The starting design was an antibody Fv, a paired heavy and light variable domain, that had no reliably predicted position on its target, the molybdopterin synthase sulfur carrier subunit from Chloroflexota. All structures and binding effects described here were computed, and none was measured.

Target sequence: MPLTVVVEFHGVPTVPITSKTIIFTSEQGNRITVRDVIEELLIIEPRLGGTIIDSDNNLLLSSYLGNINGEKFIEGNLDEMKDGDSLIVIPRMAGG

Starting Fv: VH: QVQLQQSGADLVRPGASVKLSCTASGFTFTLKRIHWVKQRPEQGLEWIGRILPKNGDTKYAPKFQDKATLTADTSSNTAYLQLSSLTSEDTAVYYCGRFLIDGSWGQGTTLTVSS VL: DIVMTQSQKLMSTSVGDRVSITCKASQIVEGVVAWYQQKPGQSPKPLIYLDSIRHTGVPDRFTGSGSGTDFTLTINNVQSDDLADYFCLQQYGGLGTFGAGTKLELK

Co-folded model of the target and the binder:
């Protein structure tokens, strides 16, 4: 079964899109992680390299946070993404 | 623009069932979770549950597990809240909504359960 | 069940004041807290989500803060239009729970 995840960008004015849907086939594995989503996102939208994504390491830049479904912050890039999950990308709040 | 249009007010008898509707536009209905909330007169908000229309995945608050059934029809972009075995305690306004950045809530459906 | 406690049911304030409305969770819920405003006869209006992110169109005098179990909605420079009921919501594990609400009124 294809696994569908949505990446949403909230409060990120430098990105011209608000969301991107990514579909993983069964041949790409049974367990899809945040790292897999970031890698695929960079392939689909290379402009995110250097702005949101550290393209050398396929990670969100440290100035951003990821949240799954509004239900928890990601703890690391190996956190699992399930079918229908949203990865919500938000700016890390600067301290006062 | 995101819009959630709810069905009109309903008056029903105790013991009956009712199915409230919430029709969406302005977003990809299949990929966004739809939440349902109950508000009794002069009382606070109670979260009922939510559904992902793409696959029907649901979660319910424990107190609504045996009262409420959430469904979605992706062909009509409509989510449904079915309430069973109605009592006067079910008299309330019911909202559907999305909880993230667009924050849209429907206008609410008033349900009255009366003999 | 995660319980969200708003210990102040009613708060009195004056226009121009700074008000802090608190919400305490029965377990750790950071990253999943939202705040809503509701006026009589209206649908709830979202203010804050993901603990501290303002919803589009919400004035910057509304600020969400907190972590772990303790969360605060701060309203700076209170306006008469801010007089309403305020509810917190948590969604940890995809299961939502609202606080009982805090009514904000003028002195």
């Amino acid at each position: 079964m294809p696994l569908t995840v949505v990446v949403e960008f909230h409060g990120v004015p430098t990105v011209p899109i608000t969301s991107k849907t990514i579909i993983f086939t069964s041949e790409q594995g049974n367990r899809i992680t945040v790292r897999d989503v970031i890698e695929e996102l960079l392939i689909i939208e290379p402009r995110l390299g250097g702005t949101i994504i550290d393209s050398d390491n396929n990670l969100l830049l440290s100035s951003y946070l990821g949240n799954i479904n509004g239900e928890k912050f990601i703890e690391g890039n190996l956190d699992e993404m399930k079918d229908g999950d949203s990865l919500i990308v938000i700016p890390r709040m600067a301290g006062g | 623009q995101v819009q959630l249009q709810q069905s009109g007010a309903d008056l029903v008898r105790p013991g009956a069932s009712v199915k409230l509707s919430c029709t969406a536009s302005g977003f990809t209905f299949t990929l966004k979770r739809i939440h349902w909330v109950k508000q009794r007169p002069e009382q606070g908000l109670e979260w009922i549950g939510r559904i992902l229309p793409k696959n029907g995945d649901t979660k319910y608050a424990p107190k609504f597990q045996d009262k409420a059934t959430l469904t979605a029809d992706t062909s009509s972009n409509t989510a449904y809240l079915q309430l069973s075995s109605l009592t006067s305690e079910d008299t309330a306004v019911y909202y559907c909504g999305r909880f993230l950045i667009d924050g849209s809530w429907g206008q609410g459906t008033t349900l009255t359960v009366s003999s | 069940d995660i319980v969200m406690t708003q210990s102040q049911k009613l708060m009195s304030t004056s226009v121009g004041d700074r008000v802090s409305i608190t919400c305490k969770a029965s377990q750790i819920v950071e990253g999943v807290v939202a705040w809503y405003q509701q006026k009589p006869g209206q649908s709830p209006k979202p203010l804050i989500y993901l603990d501290s992110i303002r919803h589009t169109g919400v004035p910057d005098r509304f600020t969400g803060s907190g972590s772990g179990t303790d969360f605060t909605l701060t309203i700076n420079n209170v306006q008469s239009d801010d007089l309403a009921d305020y509810f917190c919501l948590q969604q940890y594990g995809g299961l939502g729970t609202f606080g009982a609400g805090t009514k904000l009124e003028l002195k």

Binder residues carry the prefix H: (heavy) or L: (light), and target residues carry none. Numbering runs sequentially along each chain. Each candidate was made from the best design up to that point, called the parent.

The first candidate combined H:K32H in CDR-H1 with H:L100F, H:I101K and H:D102E in CDR-H3, and came out behind in the prediction. Neither it nor the parent could be placed on the target with confidence, so no contact could account for the difference.

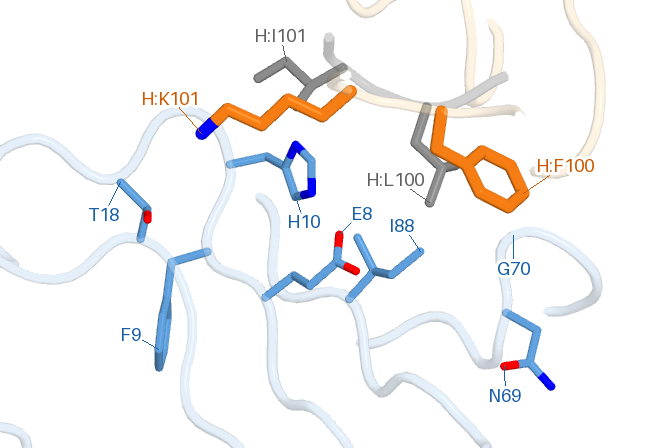
H:I101K and H:L100F near target Glu8, His10, Asn69 and Ile88, with old side chains in gray, new ones in orange and target residues in blue. Throughout, dashed lines are the polar contacts of just the one model drawn; the text follows the consensus of the predictions, so the two can differ.

With L:V32N alone, in CDR-L1, predicted affinity decreased. The swap put a polar amide in place of a small hydrophobic side chain, but the binding mode remained too uncertain to interpret. The starting design stayed the parent.

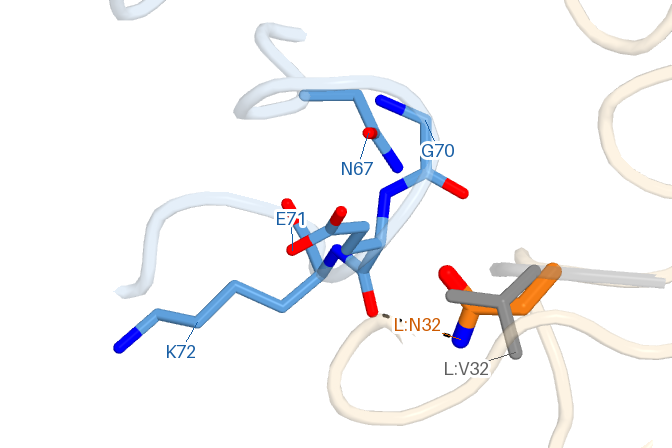
L:V32N beside target Asn67, Gly70, Glu71 and Lys72.

The swap H:I101P in CDR-H3 came out ahead in the prediction and was kept. The Fv now adopted a defined pose, with H:Pro101 resting against target His10. Proline restricts the backbone, so it may have held the loop in a suitable shape while offering its ring to the histidine.

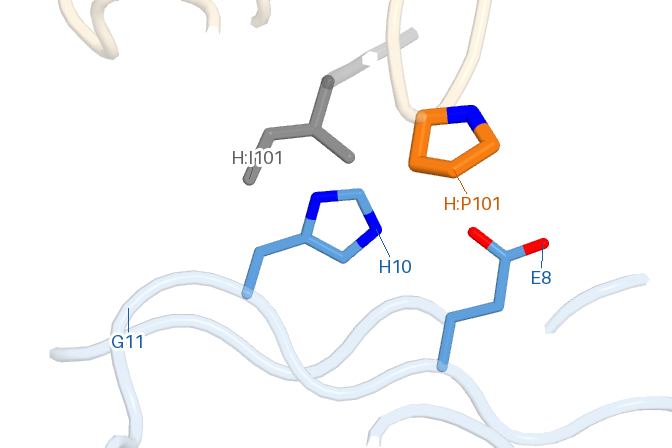
H:I101P with target Glu8, His10 and Gly11.

Pairing H:L100F with L:S52F in CDR-L2 left predicted affinity about the same, and the parent was retained. H:Leu100 had grazed Asn69, Gly70 and Ile88, whereas the phenylalanine lay against Gly70. L:Phe52 made fuller contact with Met93 than the serine had. Together, these closer contacts brought no evident benefit.

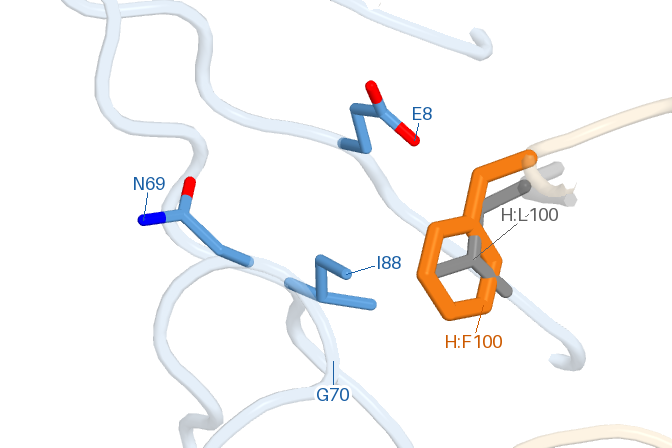
H:L100F among target Glu8, Asn69, Gly70 and Ile88.

A candidate carrying L:G31M and L:V32N in CDR-L1, with L:S52F and L:I53F in CDR-L2, increased predicted affinity and became the parent. The backbone of L:Gly31 had hydrogen-bonded to Asn67; now L:Met31 leaned on Phe73, and L:Asn32 supplied the bond to Asn67. The asparagine also kept the valine's contact with Glu71 and reached Phe73. L:Phe53 covered Pro91 as well as Ile90, while L:Phe52 merely brushed Ala94 and Gly96 instead of Met93.

Better coverage of hydrophobic surface was a plausible cause, though no single swap could be credited. L:V32N had been unfavorable alone, so either its effect depended on its surroundings or its companions outweighed it.

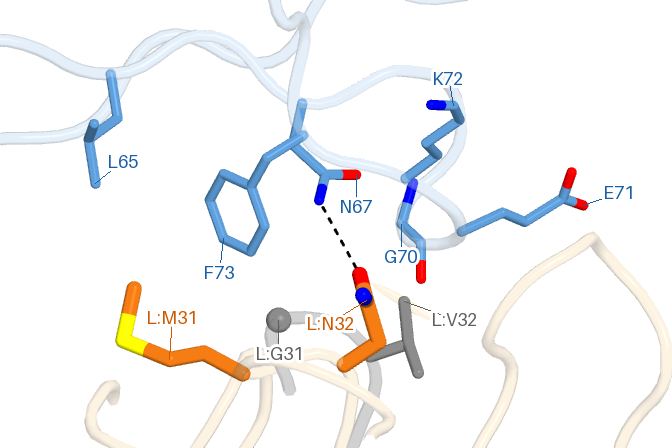
L:V32N and L:G31M facing target Asn67, Glu71 and Phe73.

H:K32H, H:K54R, H:D102P and L:Q91T together came out ahead in the prediction, and all were carried forward. In CDR-H2, H:Arg54 preserved the lysine's salt bridge to Asp83, added hydrogen bonds to Thr4 and the Pro2 backbone, and lay against Thr4 and Asp83. Arginine's broad guanidinium group is well suited to such multiple partners. In CDR-L3, L:Thr91 bonded to the Gly70 backbone, where glutamine had made only slight contact.

H:His32 gave up a salt bridge to Glu8. Position H:102 had no steady contact before or after, although nearby H:Leu100 settled onto Asn69 and Ile88, and H:Arg33 also closed on Asn69. The gains apparently outweighed the lost charge pair.

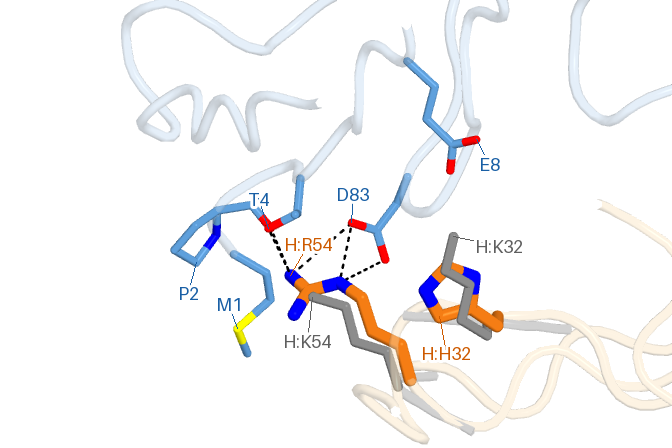
H:K54R and H:K32H with target Pro2, Thr4, Glu8 and Asp83.

When H:P101V, L:Y49F, L:F52Y and L:G94F were introduced, predicted affinity decreased sharply, and the pose became uncertain. In the parent, H:Pro101 and the framework residue L:Tyr49 both lay against His10, and the tyrosine also hydrogen-bonded to it. Removing the proline ring and the tyrosine hydroxyl may have undone that anchor, though the added bulk at L:52 and L:94 could have contributed.

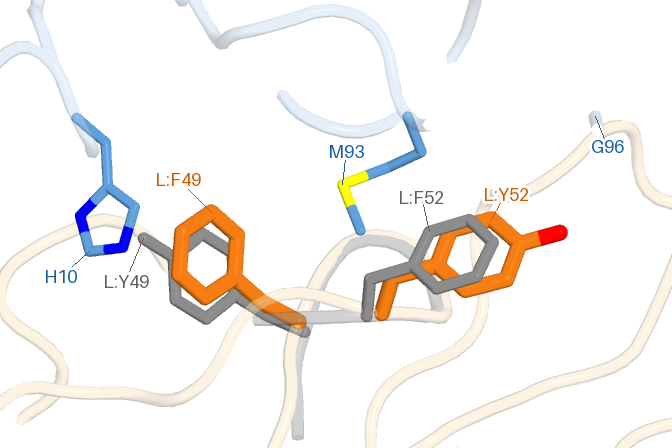
L:F52Y and L:Y49F near target His10, Met93 and Gly96.

The alanine swaps H:T30A in CDR-H1 and L:D51A in CDR-L2 increased predicted affinity, giving a new parent. Neither position held a steady contact with the target before or after. Elsewhere, H:Leu31 came to rest on Val6 and L:Asn32 on Gly70, which suggested an indirect effect through the seating of the loops.

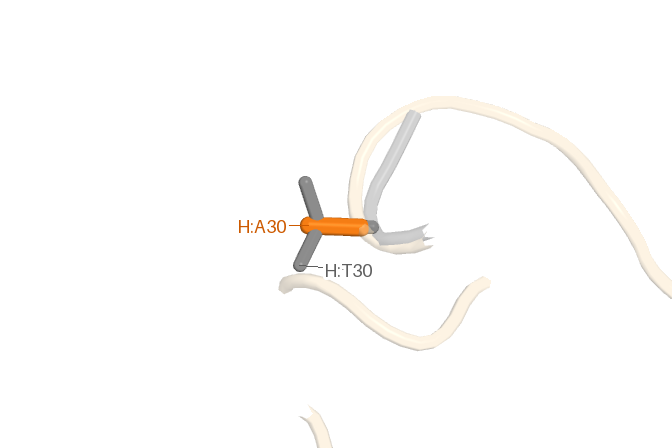
H:T30A, with no target residue close enough to be drawn.

The candidate with H:L52T and L:N32D fell far behind in the prediction. H:Thr52 scarcely reached Gly84, on which the leucine had rested. L:Asp32 still bonded to Asn67 but lost the hydrogen bonds to the backbone of Glu71 and Lys72, perhaps because a carboxylate cannot donate them as an amide can. H:Arg33 gained a salt bridge to Glu71 but lost its bonds to Asn69 and Gly84, and H:Asn55 released Asp83.

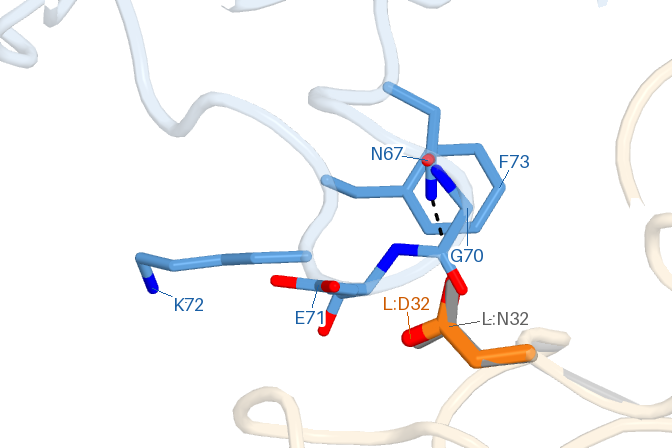
L:N32D beside target Asn67 and Gly70 through Phe73.

Predicted affinity decreased with L:E30D and L:T91I. The shorter L:Asp30 still touched Phe73 but no longer hydrogen-bonded to its backbone. L:Ile91, lacking the threonine's hydroxyl, lost the bond to the Gly70 backbone. New contacts from H:Arg33 to Glu71 and from L:Leu50 to Gly70 apparently did not compensate, and the parent stood.

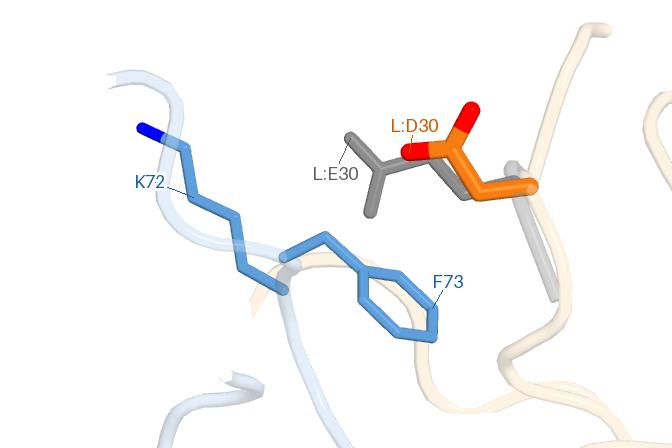
L:E30D next to target Lys72 and Phe73.

Combining H:R33K, H:N55D, L:F53L and L:G94V caused a large decrease in predicted affinity and left no dependable pose. In the parent, H:Arg33 bonded to Asn69 and the Gly84 backbone while pairing with Asp85, a network that lysine might struggle to reproduce. H:N55D put a negative charge on a hydrogen-bond partner of Asp83, and L:F53L removed the ring covering Ile90, Pro91 and Met93. Any of these, or the valine at L:94, could have been responsible.

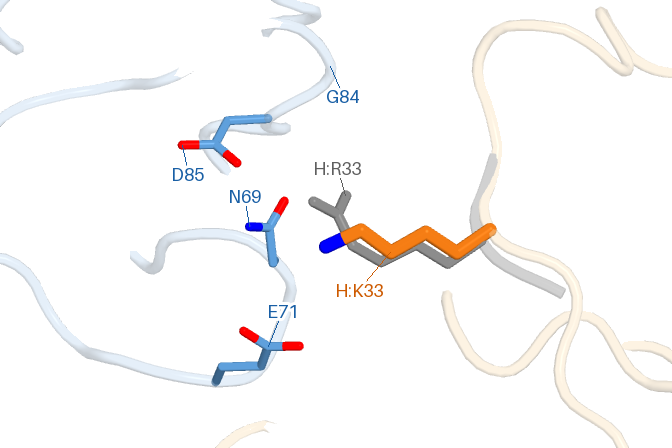
H:R33K with target Asn69, Glu71, Gly84 and Asp85.

H:L31F with L:G94F came out behind the parent in the prediction. H:Phe31 sat on Thr4 in place of the leucine's partner Val6, and H:Arg54 lost its close packing against Asp83. L:Phe94 only skimmed Glu71, as the glycine had. The larger ring at H:31 may have disturbed the arginine, which also used Thr4.

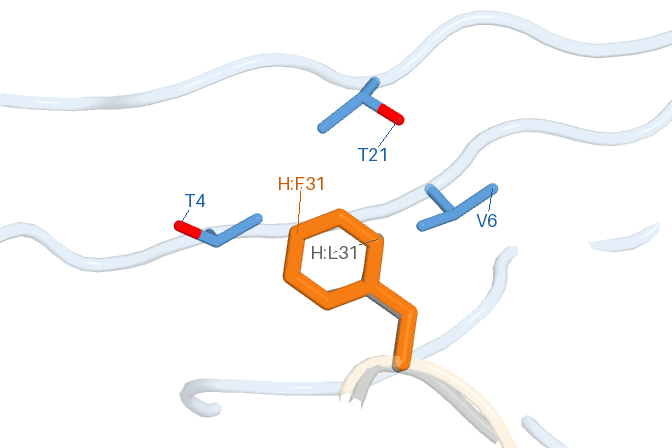
H:L31F near target Thr4, Val6 and Thr21.

A candidate bearing H:R54M, L:L50I, L:Y92H and L:G94D decreased predicted affinity. H:Met54 stayed against Thr4 and Asp83 and reached Gly84, but lacked the arginine's hydrogen bonds and salt bridge. L:Asp94 brought a negative charge close to Glu71, whose salt bridge with H:Arg50 disappeared. These costs seemed to exceed the gains from L:Ile50 reaching Ile88 and L:His92 bonding to the Glu71 backbone.

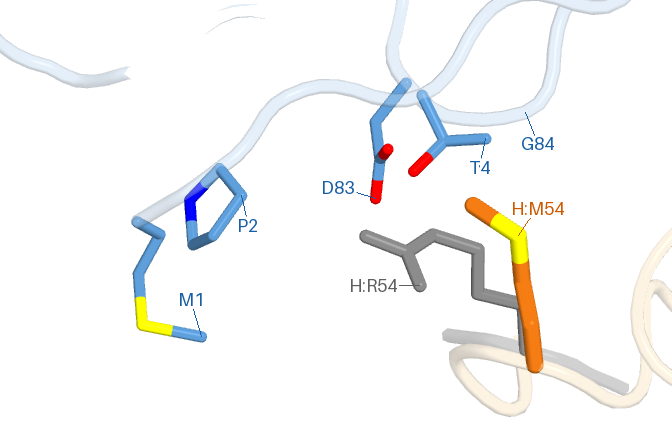
H:R54M among target Pro2, Thr4, Asp83 and Gly84.

The set H:L31A, H:L52R, H:P101H and L:G94K finished far behind in the prediction, and the Fv could no longer be placed reliably. The replaced heavy-chain residues had made nonpolar contacts with Val6, Gly84 and His10, respectively. Changing those supports together may have unseated the binder, but the individual effects could not be separated.

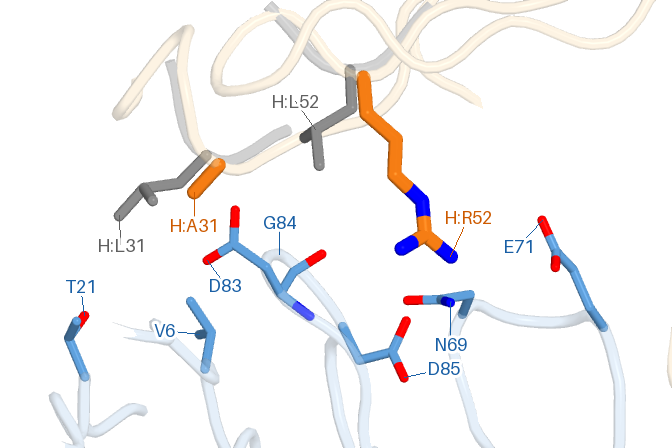
H:L52R and H:L31A laid onto the parent's pose, near target Val6, Asp83, Gly84 and Asp85.

With H:R33V and L:Y92A, the candidate came out behind in the prediction. H:Val33 still touched Asn69 but could not supply the arginine's hydrogen bonds or its salt bridge to Asp85. The bonds from H:Asn55 to Asp83 and from L:Glu30 to Phe73 also disappeared. Because L:Tyr92 had been only marginally involved, the loss of arginine was the likelier cause.

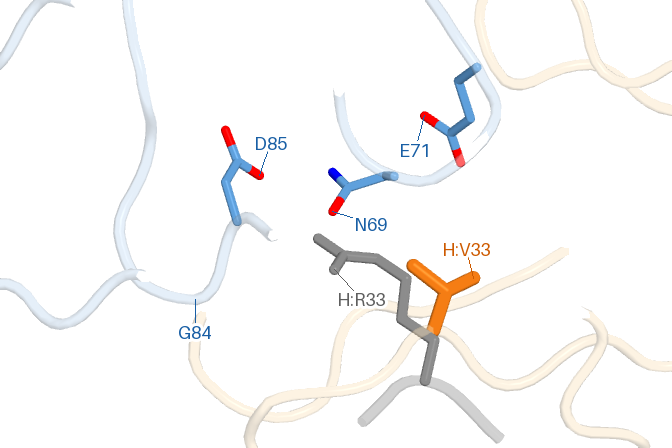
H:R33V facing target Asn69, Glu71, Gly84 and Asp85.

The single swap L:F52W made no appreciable difference to predicted affinity and was not kept. Tryptophan lay against Gly96, whereas phenylalanine had lain against Met93. The target's C-terminal tail seemed to accommodate either ring.

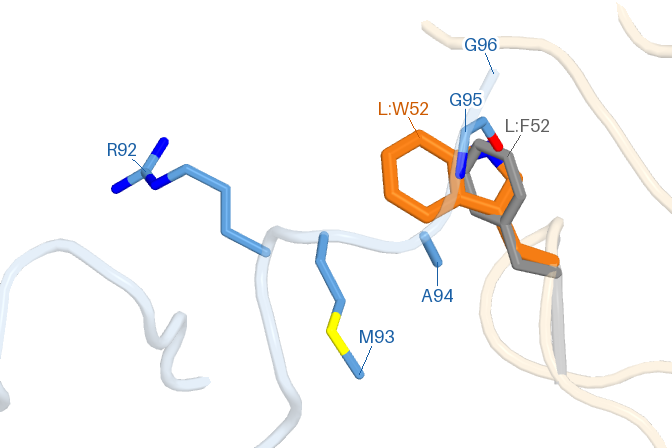
L:F52W alongside target Arg92 through Gly96.

H:L31T, L:N32S, L:Y49L and L:G93T together decreased predicted affinity greatly. H:Thr31 barely reached Val6, and L:Ser32 bonded to the backbone of Gly70 and Glu71 but lost Asn67 and Lys72. L:Leu49 let go of His10, while L:Thr93 lost the glycine's main-chain hydrogen bond with Glu71. The salt bridge from H:Arg50 to Glu71 also broke. New links from H:His32 and H:Arg98 to Glu8 evidently did not offset these losses.

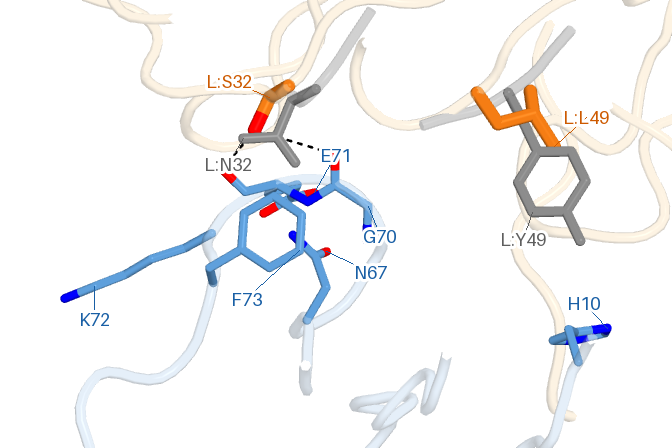
L:N32S and L:Y49L with target His10, Asn67, Gly70 and Glu71.

The best design overall was the parent established by the alanine swaps, which came out far ahead of the start in the prediction and had a confidently modelled interface. It carried H:T30A, H:K32H, H:K54R, H:I101P and H:D102P, along with L:G31M, L:V32N, L:D51A, L:S52F, L:I53F and L:Q91T.

Final Fv: VH: QVQLQQSGADLVRPGASVKLSCTASGFTFALHRIHWVKQRPEQGLEWIGRILPRNGDTKYAPKFQDKATLTADTSSNTAYLQLSSLTSEDTAVYYCGRFLPPGSWGQGTTLTVSS VL: DIVMTQSQKLMSTSVGDRVSITCKASQIVEMNVAWYQQKPGQSPKPLIYLAFFRHTGVPDRFTGSGSGTDFTLTINNVQSDDLADYFCLQTYGGLGTFGAGTKLELK

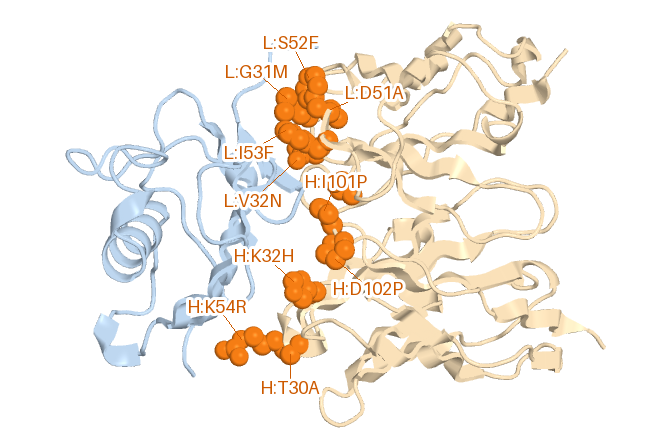
The whole final complex, with the target in pale blue, the binder in pale orange and side chains that differ from the start as orange spheres.

Against this target, the predictions favored hydrogen-bond partners along the stretch from Asn67 to Phe73, especially for its backbone: L:Glu30, L:Asn32, L:Thr91 and the main chain of L:Gly93. They favored arginines opposite the acidic residues, with H:Arg33 at Asp85, H:Arg50 at Glu71 and H:Arg54 at Asp83, supported by a neutral H:Asn55. At His10 they favored L:Tyr49 and H:Pro101, the only swap that improved the prediction on its own. Nonpolar side chains completed the preferred surface: leucines at H:31, H:52 and H:100, L:Met31 and L:Leu50 on Phe73, L:Phe53 over Ile90 and Pro91, and either phenylalanine or tryptophan at L:52.

Most evidence on what to avoid came from grouped swaps and was correspondingly less certain. The predictions disfavored candidates that placed new acidic groups near Glu71 or Asp83, replaced the interface arginines, disturbed the residues on His10, or gave up hydrogen bonds to the target backbone, even through swaps that looked conservative.